# Tuning a minibinder against a START-like domain-containing protein

The target is a START-like domain-containing protein from Bacteroidota.

Target sequence (possibly one domain of the protein): MPQQMKQFELEYVLQASQKVIFDRLSNPSGLSEWFADDVNQKGKVYTFIWDGSEQQAELITKKDNRLIRFHWLDSEDEDSYFEFKIEIDALTNDLSLIITDFADEDEIEESIELWDTQIAELKHVLGI

Starting binder sequence: HPLSYAESQVALIEAAEAGETRTDAVPRVLERSGNTRPRFVIRLKRYAQLVWIEEGRRRRARALGIPISELSRR

Backbone model:
Amino acid sequence: MPQQMKQFELEYVLQASQKVIFDRLSNPSGLSEWFADDVNQKGKVYTFIWDGSEQQAELITKKDNRLIRFHWLDSEDEDSYFEFKIEIDALTNDLSLIITDFADEDEIEESIELWDTQIAELKHVLGI
Amino acid sequence: HPLSYAESQVALIEAAEAGETRTDAVPRVLERSGNTRPRFVIRLKRYAQLVWIEEGRRRRARALGIPISELSRR
């Protein structure tokens, strides 16, 4: 049966500038540094490559230095997406990366673990 | 028994530590998992990328005779 995916949200405090972070979240070359083995873009379609396997996503929304949202084209849930959003705390000036993603309920913990590991790689790449 | 996701993660780590290439290990571990769902396959492949990145760092640290914590990105 088709499964209804559940939305979940993660927050990571990062010690880097907004532009530096957003470049690694939005540009194919930046995403290739940490997120996937390779990333190519044609129009609104991003092709992510892991170990020779391609997974395509459509760019849904981009707000420079603030937000980028993708929909996996092979998803059975047409309303699903994954999103990177940058928030700056008005009082402390801390930068938070907010990730919204969708997964089957029984896969959420595994998805969180993967994000944690991928964000650790992003931090390593940035020297933070 | 077919490997669970967690057991597949361990199998990938062990393969990397043993010096197997990602190209050889990933198909073998996927076969042992018995799981062909696209979401499972791609999640494991995304994890495998990170496994081999970390093992590469460990190998470089050993070759240089330093702790892995002293490696720096170029």

All structures and binding outcomes here come from computed models of the interface, not from measurement.

## 1. Arg46His + Gln49Asn

Arg46His + Gln49Asn is a large regression in predicted binding from the starting design. On the binder's third helix, Arg46 lies against target Trp50 and Leu114 and hydrogen-bonds to Gln118, while binder Gln49 touches target Ala36 and hydrogen-bonds to Trp50.

The variant cannot be placed reliably on the target. Both new side chains are shorter and may fall short of those partners, but their effects cannot be separated. The starting sequence remains the working design.

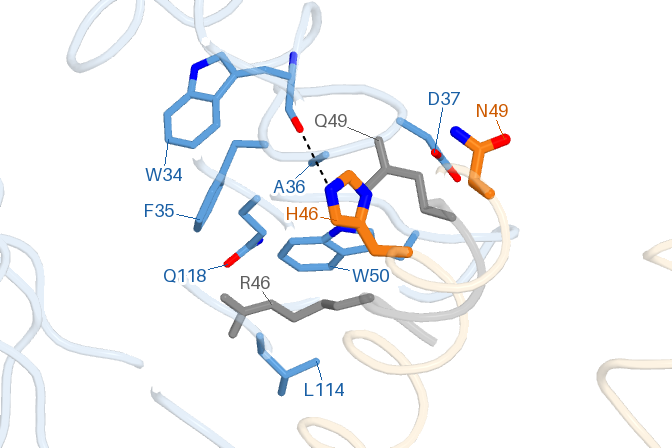
Arg46His + Gln49Asn near target Ala36, Trp50, Leu114 and Gln118, with old side chains gray, new ones orange and target residues blue. Only one of the repeated predictions is pictured each time, with dashes for its possible hydrogen bonds; a bond that most other predictions lack is treated as absent in the text.

## 2. Arg22Leu + Arg46Glu

With Arg22Leu + Arg46Glu, the binder is predicted to bind far less avidly. Arg22, on its second helix, forms a salt bridge with target Asp37 that leucine cannot make, and the other swap reverses the charge at position 46.

No trustworthy bound arrangement emerges. Making the binder more negative plausibly suits this acidic target surface poorly, and both swaps are dropped.

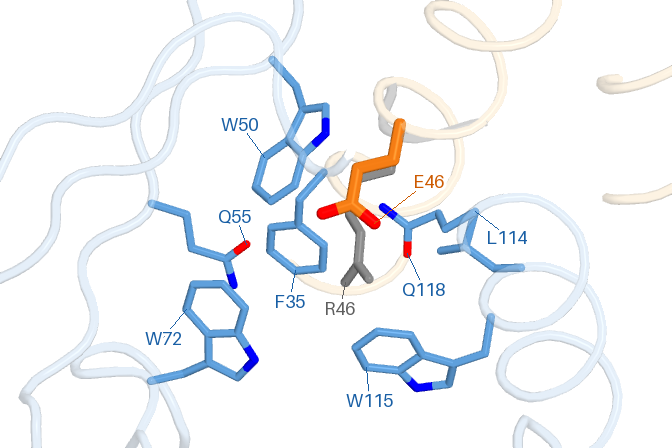
Arg46Glu, laid onto the earlier design's pose, near target Phe35, Trp50, Leu114 and Gln118.

## 3. Tyr47Phe + Gln49Phe

For the Tyr47Phe + Gln49Phe variant, the predicted strength of binding grows. Binder Phe49 gives up glutamine's hydrogen bond to target Trp50, but keeps contact with Ala36 and Trp50 and adds Trp34, Phe35 and Asp37. Binder Phe47 settles against target Leu114, which tyrosine only grazes.

Elsewhere, binder Arg22 and Thr23 pick up target Asp51, while binder Arg39 and Arg43 lose salt bridges to target Glu107 and Glu110, respectively. Broader nonpolar packing probably outweighs the lost polar contacts, though neither swap can take sole credit. Both enter the working design.

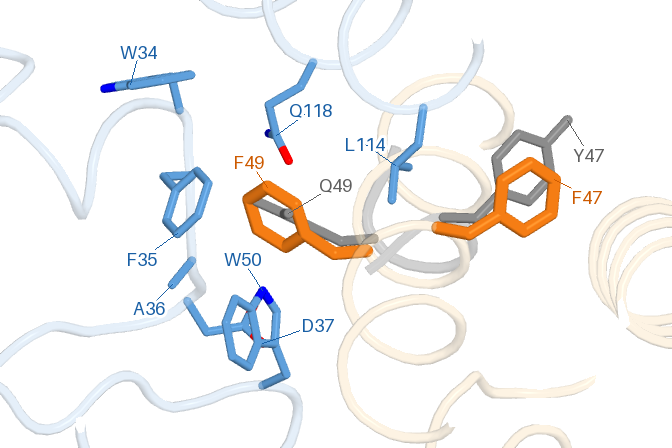
Tyr47Phe + Gln49Phe with target Trp34, Phe35, Ala36, Asp37, Trp50 and Leu114.

## 4. Arg22His + Lys45Tyr

What Arg22His + Lys45Tyr produces is much weaker predicted binding. Binder His22 hydrogen-bonds to target Asp51 but loses arginine's salt bridge to Asp37. On the third helix, binder Tyr45 still touches target Trp50 and Ser53 and adds Asp51, but lacks lysine's hydrogen bond to Ser53.

Binder Arg43 regains its salt bridge to target Glu110, which does not rescue the variant. The lost charges or the bulky ring could be responsible, and neither swap is kept.

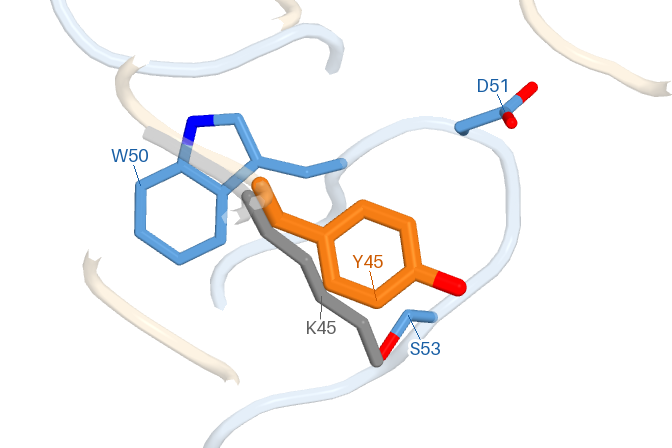
Lys45Tyr beside target Trp50, Asp51 and Ser53.

## 5. Arg43Lys + Arg46His

Arg43Lys + Arg46His marks a steep drop in computed binding from the working design. There, binder Arg43 pairs with target Glu107 and leans on Leu114. Binder Arg46 nestles among target Phe35, Trp50, Leu114 and Trp115 while hydrogen-bonding to Gln118.

The variant has no dependable pose and is set aside. Variant 1 also contains His46 and fares the same way, which casts suspicion on that swap without isolating it.

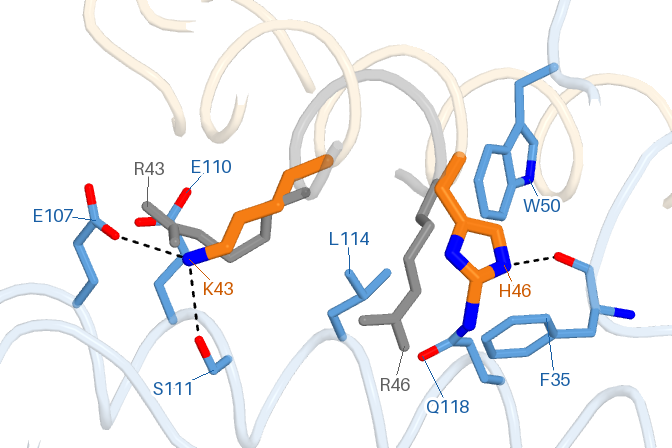
Arg43Lys + Arg46His with target Trp50, Glu107, Glu110, Leu114 and Gln118.

## 6. Arg46Asn + Ser72Ala

With Arg46Asn + Ser72Ala, the binder is expected to hold the target far less tightly. Again, its placement is too uncertain to read new contacts.

Binder Ser72 sits in a loop and only brushes target His124, whereas binder Arg46 has extensive contacts. The short, polar asparagine is therefore the likelier cause. The working design is unchanged.

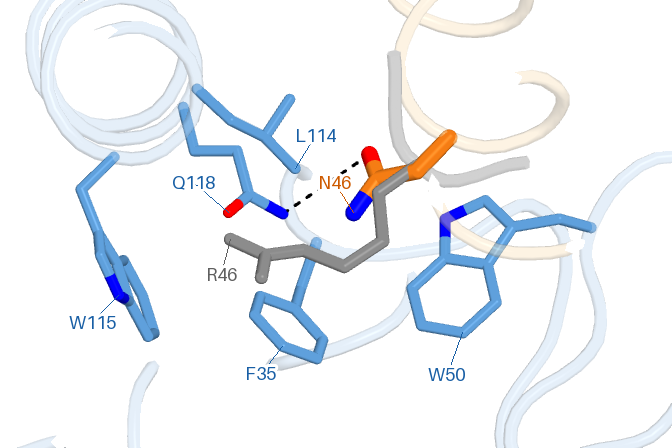
Arg46Asn among target Phe35, Trp50, Leu114, Trp115 and Gln118.

## 7. Lys45Leu

For the Lys45Leu variant, modelled binding strengthens. Binder Leu45 keeps lysine's contacts with target Trp50 and Ser53, loses the hydrogen bond to Ser53, and gains contact with Gln55.

This single swap shows that the hydrogen bond is dispensable in the model. Leucine probably covers the surface beside the tryptophan without the cost of partly burying a charge. Leu45 joins the working design.

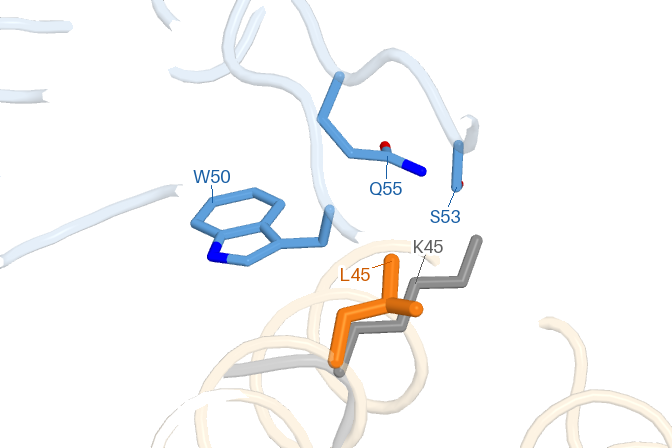
Lys45Leu beside target Trp50, Ser53 and Gln55.

## 8. Leu45Lys + Phe49Leu

What Leu45Lys + Phe49Leu yields is weaker predicted binding. Restoring binder Lys45 brings back the hydrogen bond to target Ser53 and gives up Gln55. Binder Leu49 reaches only target Ala36 and Trp50, losing Trp34, Phe35 and Asp37.

Undoing a favorable swap could explain the decline by itself, so the cost of the smaller footprint at position 49 is uncertain. Neither swap is carried forward.

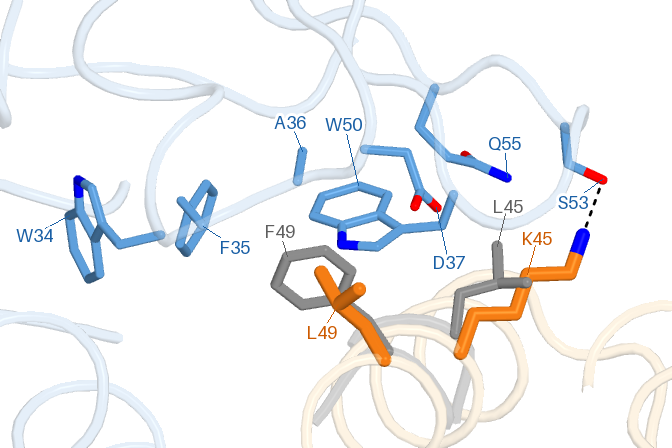
Leu45Lys + Phe49Leu with target Trp34, Phe35, Trp50, Ser53 and Gln55.

## 9. Leu50Tyr + Arg57Lys

Leu50Tyr + Arg57Lys is a major step down in predicted binding. On the third helix, binder Tyr50 retains leucine's contacts with target Thr117, Gln118 and Glu121, adding hydrogen bonds to Gln118 and the Trp34 backbone. Binder Lys57 keeps the salt bridge to target Glu121 but loses the hydrogen bond to His124.

Meanwhile, binder Glu54 comes close to the like-charged target Glu121, and binder Thr23, Arg39 and Leu45 all lose contacts. The larger ring may nudge the binder out of position, although Lys57 could contribute. Both swaps are rejected.

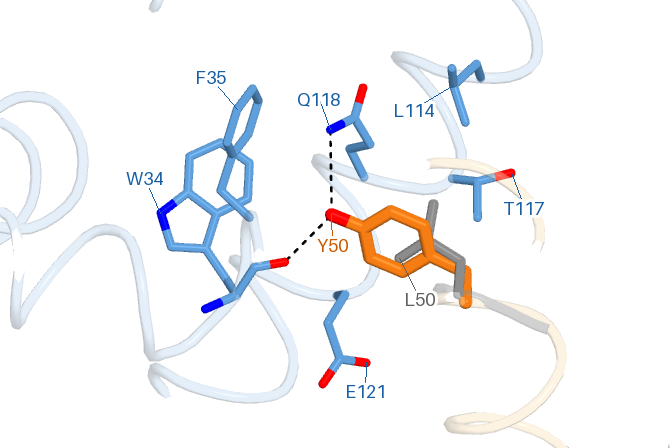
Leu50Tyr near target Trp34, Thr117, Gln118 and Glu121.

## 10. Arg43Glu + Arg46Leu

With Arg43Glu + Arg46Leu, the binder is modelled as binding far less avidly. In the working design, Arg43 forms salt bridges with target Glu107 and Glu110. Glutamate instead puts a negative charge beside Glu107.

Binder Leu46 still touches target Trp50 and Leu114 but loses Phe35, Trp115 and the Gln118 hydrogen bond. Repulsion and reduced packing are both reasonable explanations, and the pair is discarded.

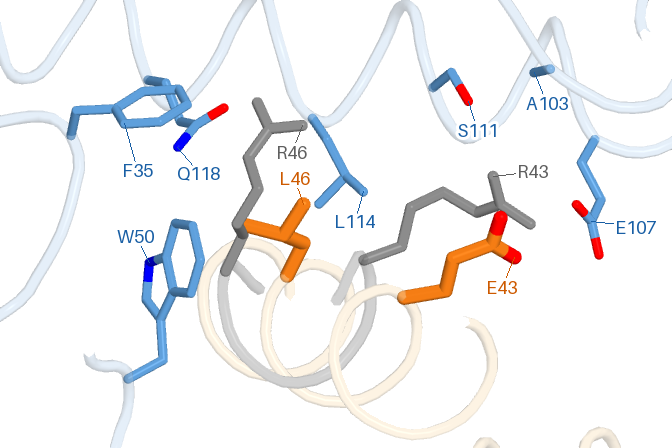
Arg43Glu + Arg46Leu with target Phe35, Trp50, Glu107, Leu114 and Gln118.

## 11. Tyr5Phe

For the Tyr5Phe variant, predicted binding strength persists at about the same level. Either ring on the binder's first helix rests against target Glu110, suggesting that the hydroxyl adds little. Binder Arg39 loses a salt bridge to target Asp101 without evident cost. The working design keeps Tyr5.

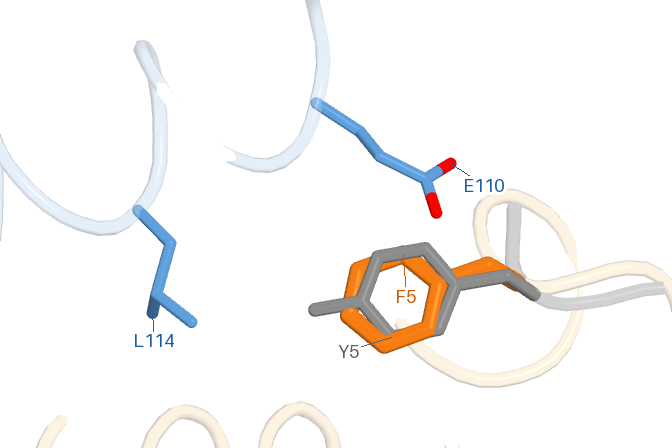
Tyr5Phe near target Glu110 and Leu114.

## 12. Phe47Leu

What Phe47Leu produces is essentially unaltered binding in the model. Binder Leu47 meets target Leu114 as phenylalanine does, so this contact seems to need only a nonpolar side chain, aromatic or otherwise. Phe47 stays.

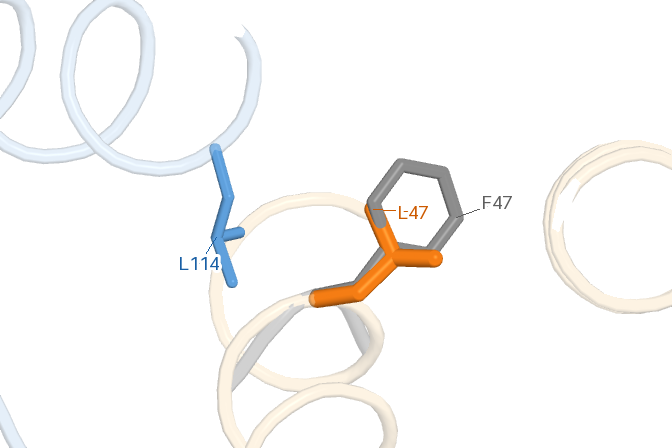
Phe47Leu beside target Leu114.

## 13. Leu50Thr

Leu50Thr is a large predicted regression from the working design. Binder Leu50 spans target Thr117, Gln118 and Glu121, while threonine reaches only Thr117. A new salt bridge between binder Arg22 and target Asp51 does not compensate.

Threonine is shorter, more polar and less favorable in a helix. Together with the Tyr50 variant, this suggests that the site prefers leucine's size and shape. Leu50 is retained.

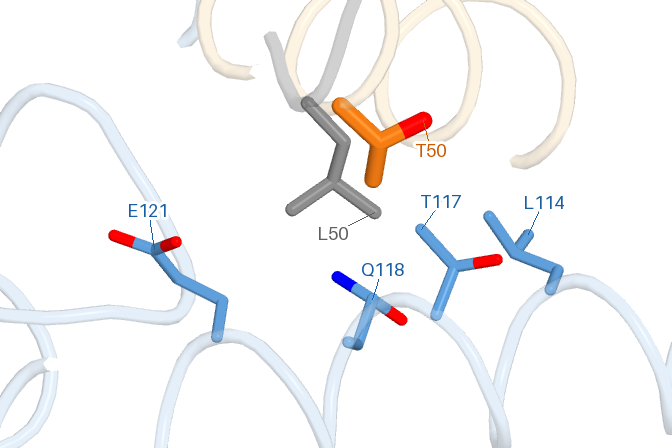
Leu50Thr with target Leu114, Thr117, Gln118 and Glu121.

## 14. Ser72Ala

With Ser72Ala, the binder is expected to bind much as before. Either loop residue makes only glancing contact with target His124. This points to Arg46Asn as the cause of the loss in variant 6, although that variant lacks Leu45. The working design keeps Ser72.

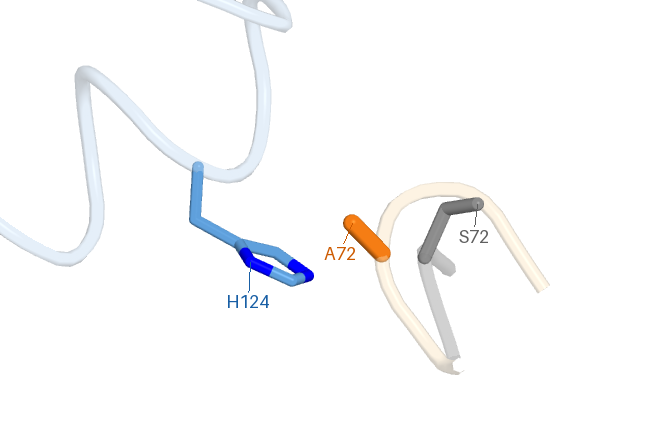
Ser72Ala near target His124.

## 15. Leu71Phe

For the Leu71Phe variant, computed binding holds roughly steady. Neither side chain at this binder loop position makes lasting contact with the target, so the ring presumably has nothing to bury itself against. The swap is not adopted.

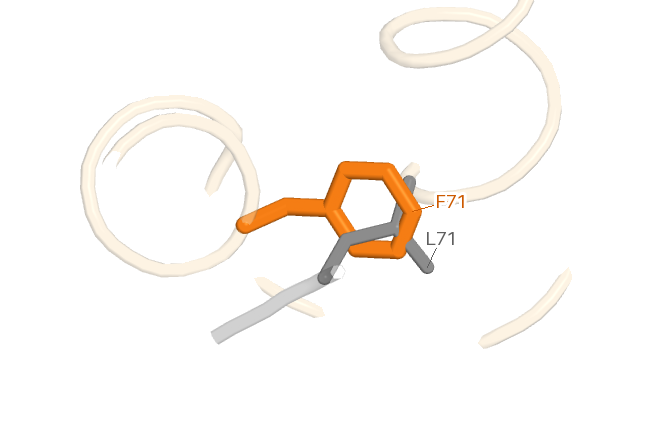
Leu71Phe, with no target residue close enough to be drawn.

## 16. Arg39Gln

What Arg39Gln gives is about the same predicted binding. Early in the third helix, binder Arg39 touches target Met5, pairs with Asp101 and hydrogen-bonds to the Phe102 backbone.

Glutamine trades these for a hydrogen bond to target Glu76, which binder Arg37 now also touches. This end of the interface appears to accept alternative polar contacts. Arg39 remains.

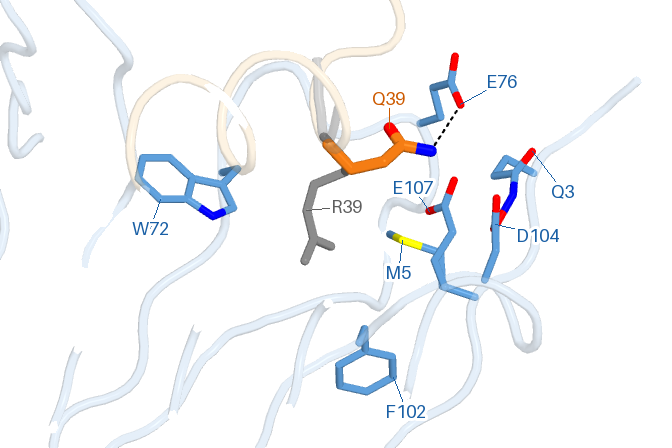
Arg39Gln near target Met5, Glu76, Phe102 and Asp104.

## 17. Phe49Met

Phe49Met brings no appreciable change in predicted binding from the working design. Binder Met49 loses target Trp34 but still covers Phe35, Ala36, Asp37 and Trp50.

Long, flexible methionine preserves more of this patch than leucine does in variant 8, suggesting that nonpolar reach matters more than aromaticity. Phe49 is kept.

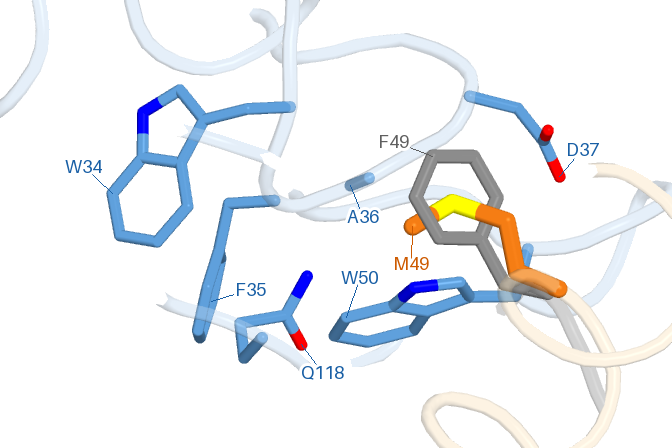
Phe49Met with target Trp34, Phe35, Ala36, Asp37 and Trp50.

## 18. Tyr5Leu + Arg46Ser

With Tyr5Leu + Arg46Ser, the binder is predicted to bind about as well as before. Binder Ser46 retains only target Leu114, losing the aromatic contacts and the Gln118 hydrogen bond. Binder Leu5 touches target Glu107 as well as Glu110, and binder Ala6 gains Glu110. Binder Arg43 shifts from target Glu107 to Asp101 and the Phe102 backbone, where binder Arg39 loses its hydrogen bond.

This rearrangement may compensate, but the contacts do not clearly explain why serine is tolerated when every earlier variant altering Arg46 fares so poorly. Neither swap is adopted.

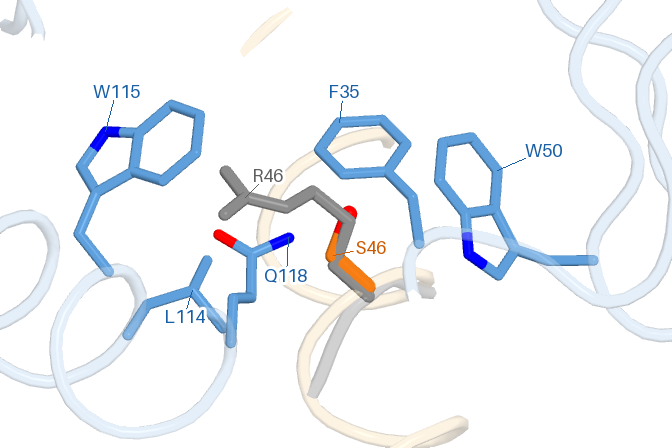
Arg46Ser near target Phe35, Trp50, Leu114, Trp115 and Gln118.

## The resulting design

The best design carries Lys45Leu + Tyr47Phe + Gln49Phe, from variants 3 and 7. It is predicted to bind far better than the starting design, with a confidently modelled interface.

Final binder sequence: HPLSYAESQVALIEAAEAGETRTDAVPRVLERSGNTRPRFVIRLLRFAFLVWIEEGRRRRARALGIPISELSRR

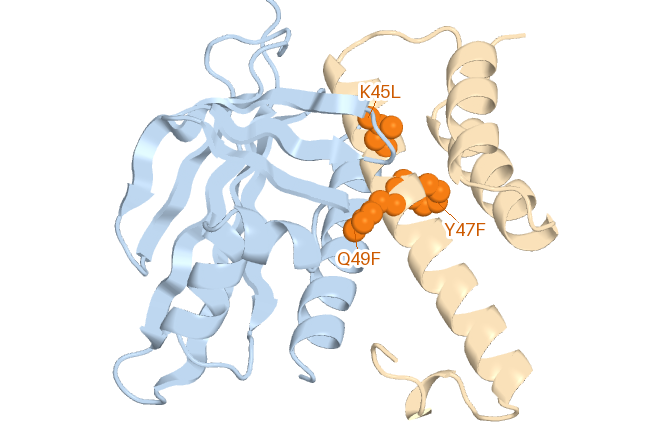
The whole final complex, with the target pale blue, the binder pale orange, and the Lys45Leu, Tyr47Phe and Gln49Phe side chains as orange spheres.

## What this target wants from a binder

The predictions favor a third helix that presents nonpolar side chains around target Trp50 and along the target helix from Leu114 to Glu121. The clearest single-swap evidence supports leucine at binder positions 45 and 50. Position 49 suits phenylalanine or methionine, which reach target Phe35 through Asp37, and position 47 accepts phenylalanine or leucine.

Arginine is the safest choice at binder position 46, where it combines packing against aromatic residues with a hydrogen bond to target Gln118, although serine is tolerated alongside binder Leu5. Around this core, the favored design pairs binder Arg22 with target Asp37, Arg43 with target Glu107 and Glu110, and Arg57 with target Glu121. None of these arginines is swapped alone, so their individual importance is inferred. Binder positions 5, 39, 71 and 72 tolerate the swaps tried without benefit.

The predictions argue against threonine at position 50 and lysine at 45. Less directly, the paired swaps warn against tyrosine at either position, acidic residues at 43 or 46, and histidine, asparagine or leucine at 46. Overall, the predictions favor well-fitted nonpolar packing over extra hydrogen bonds.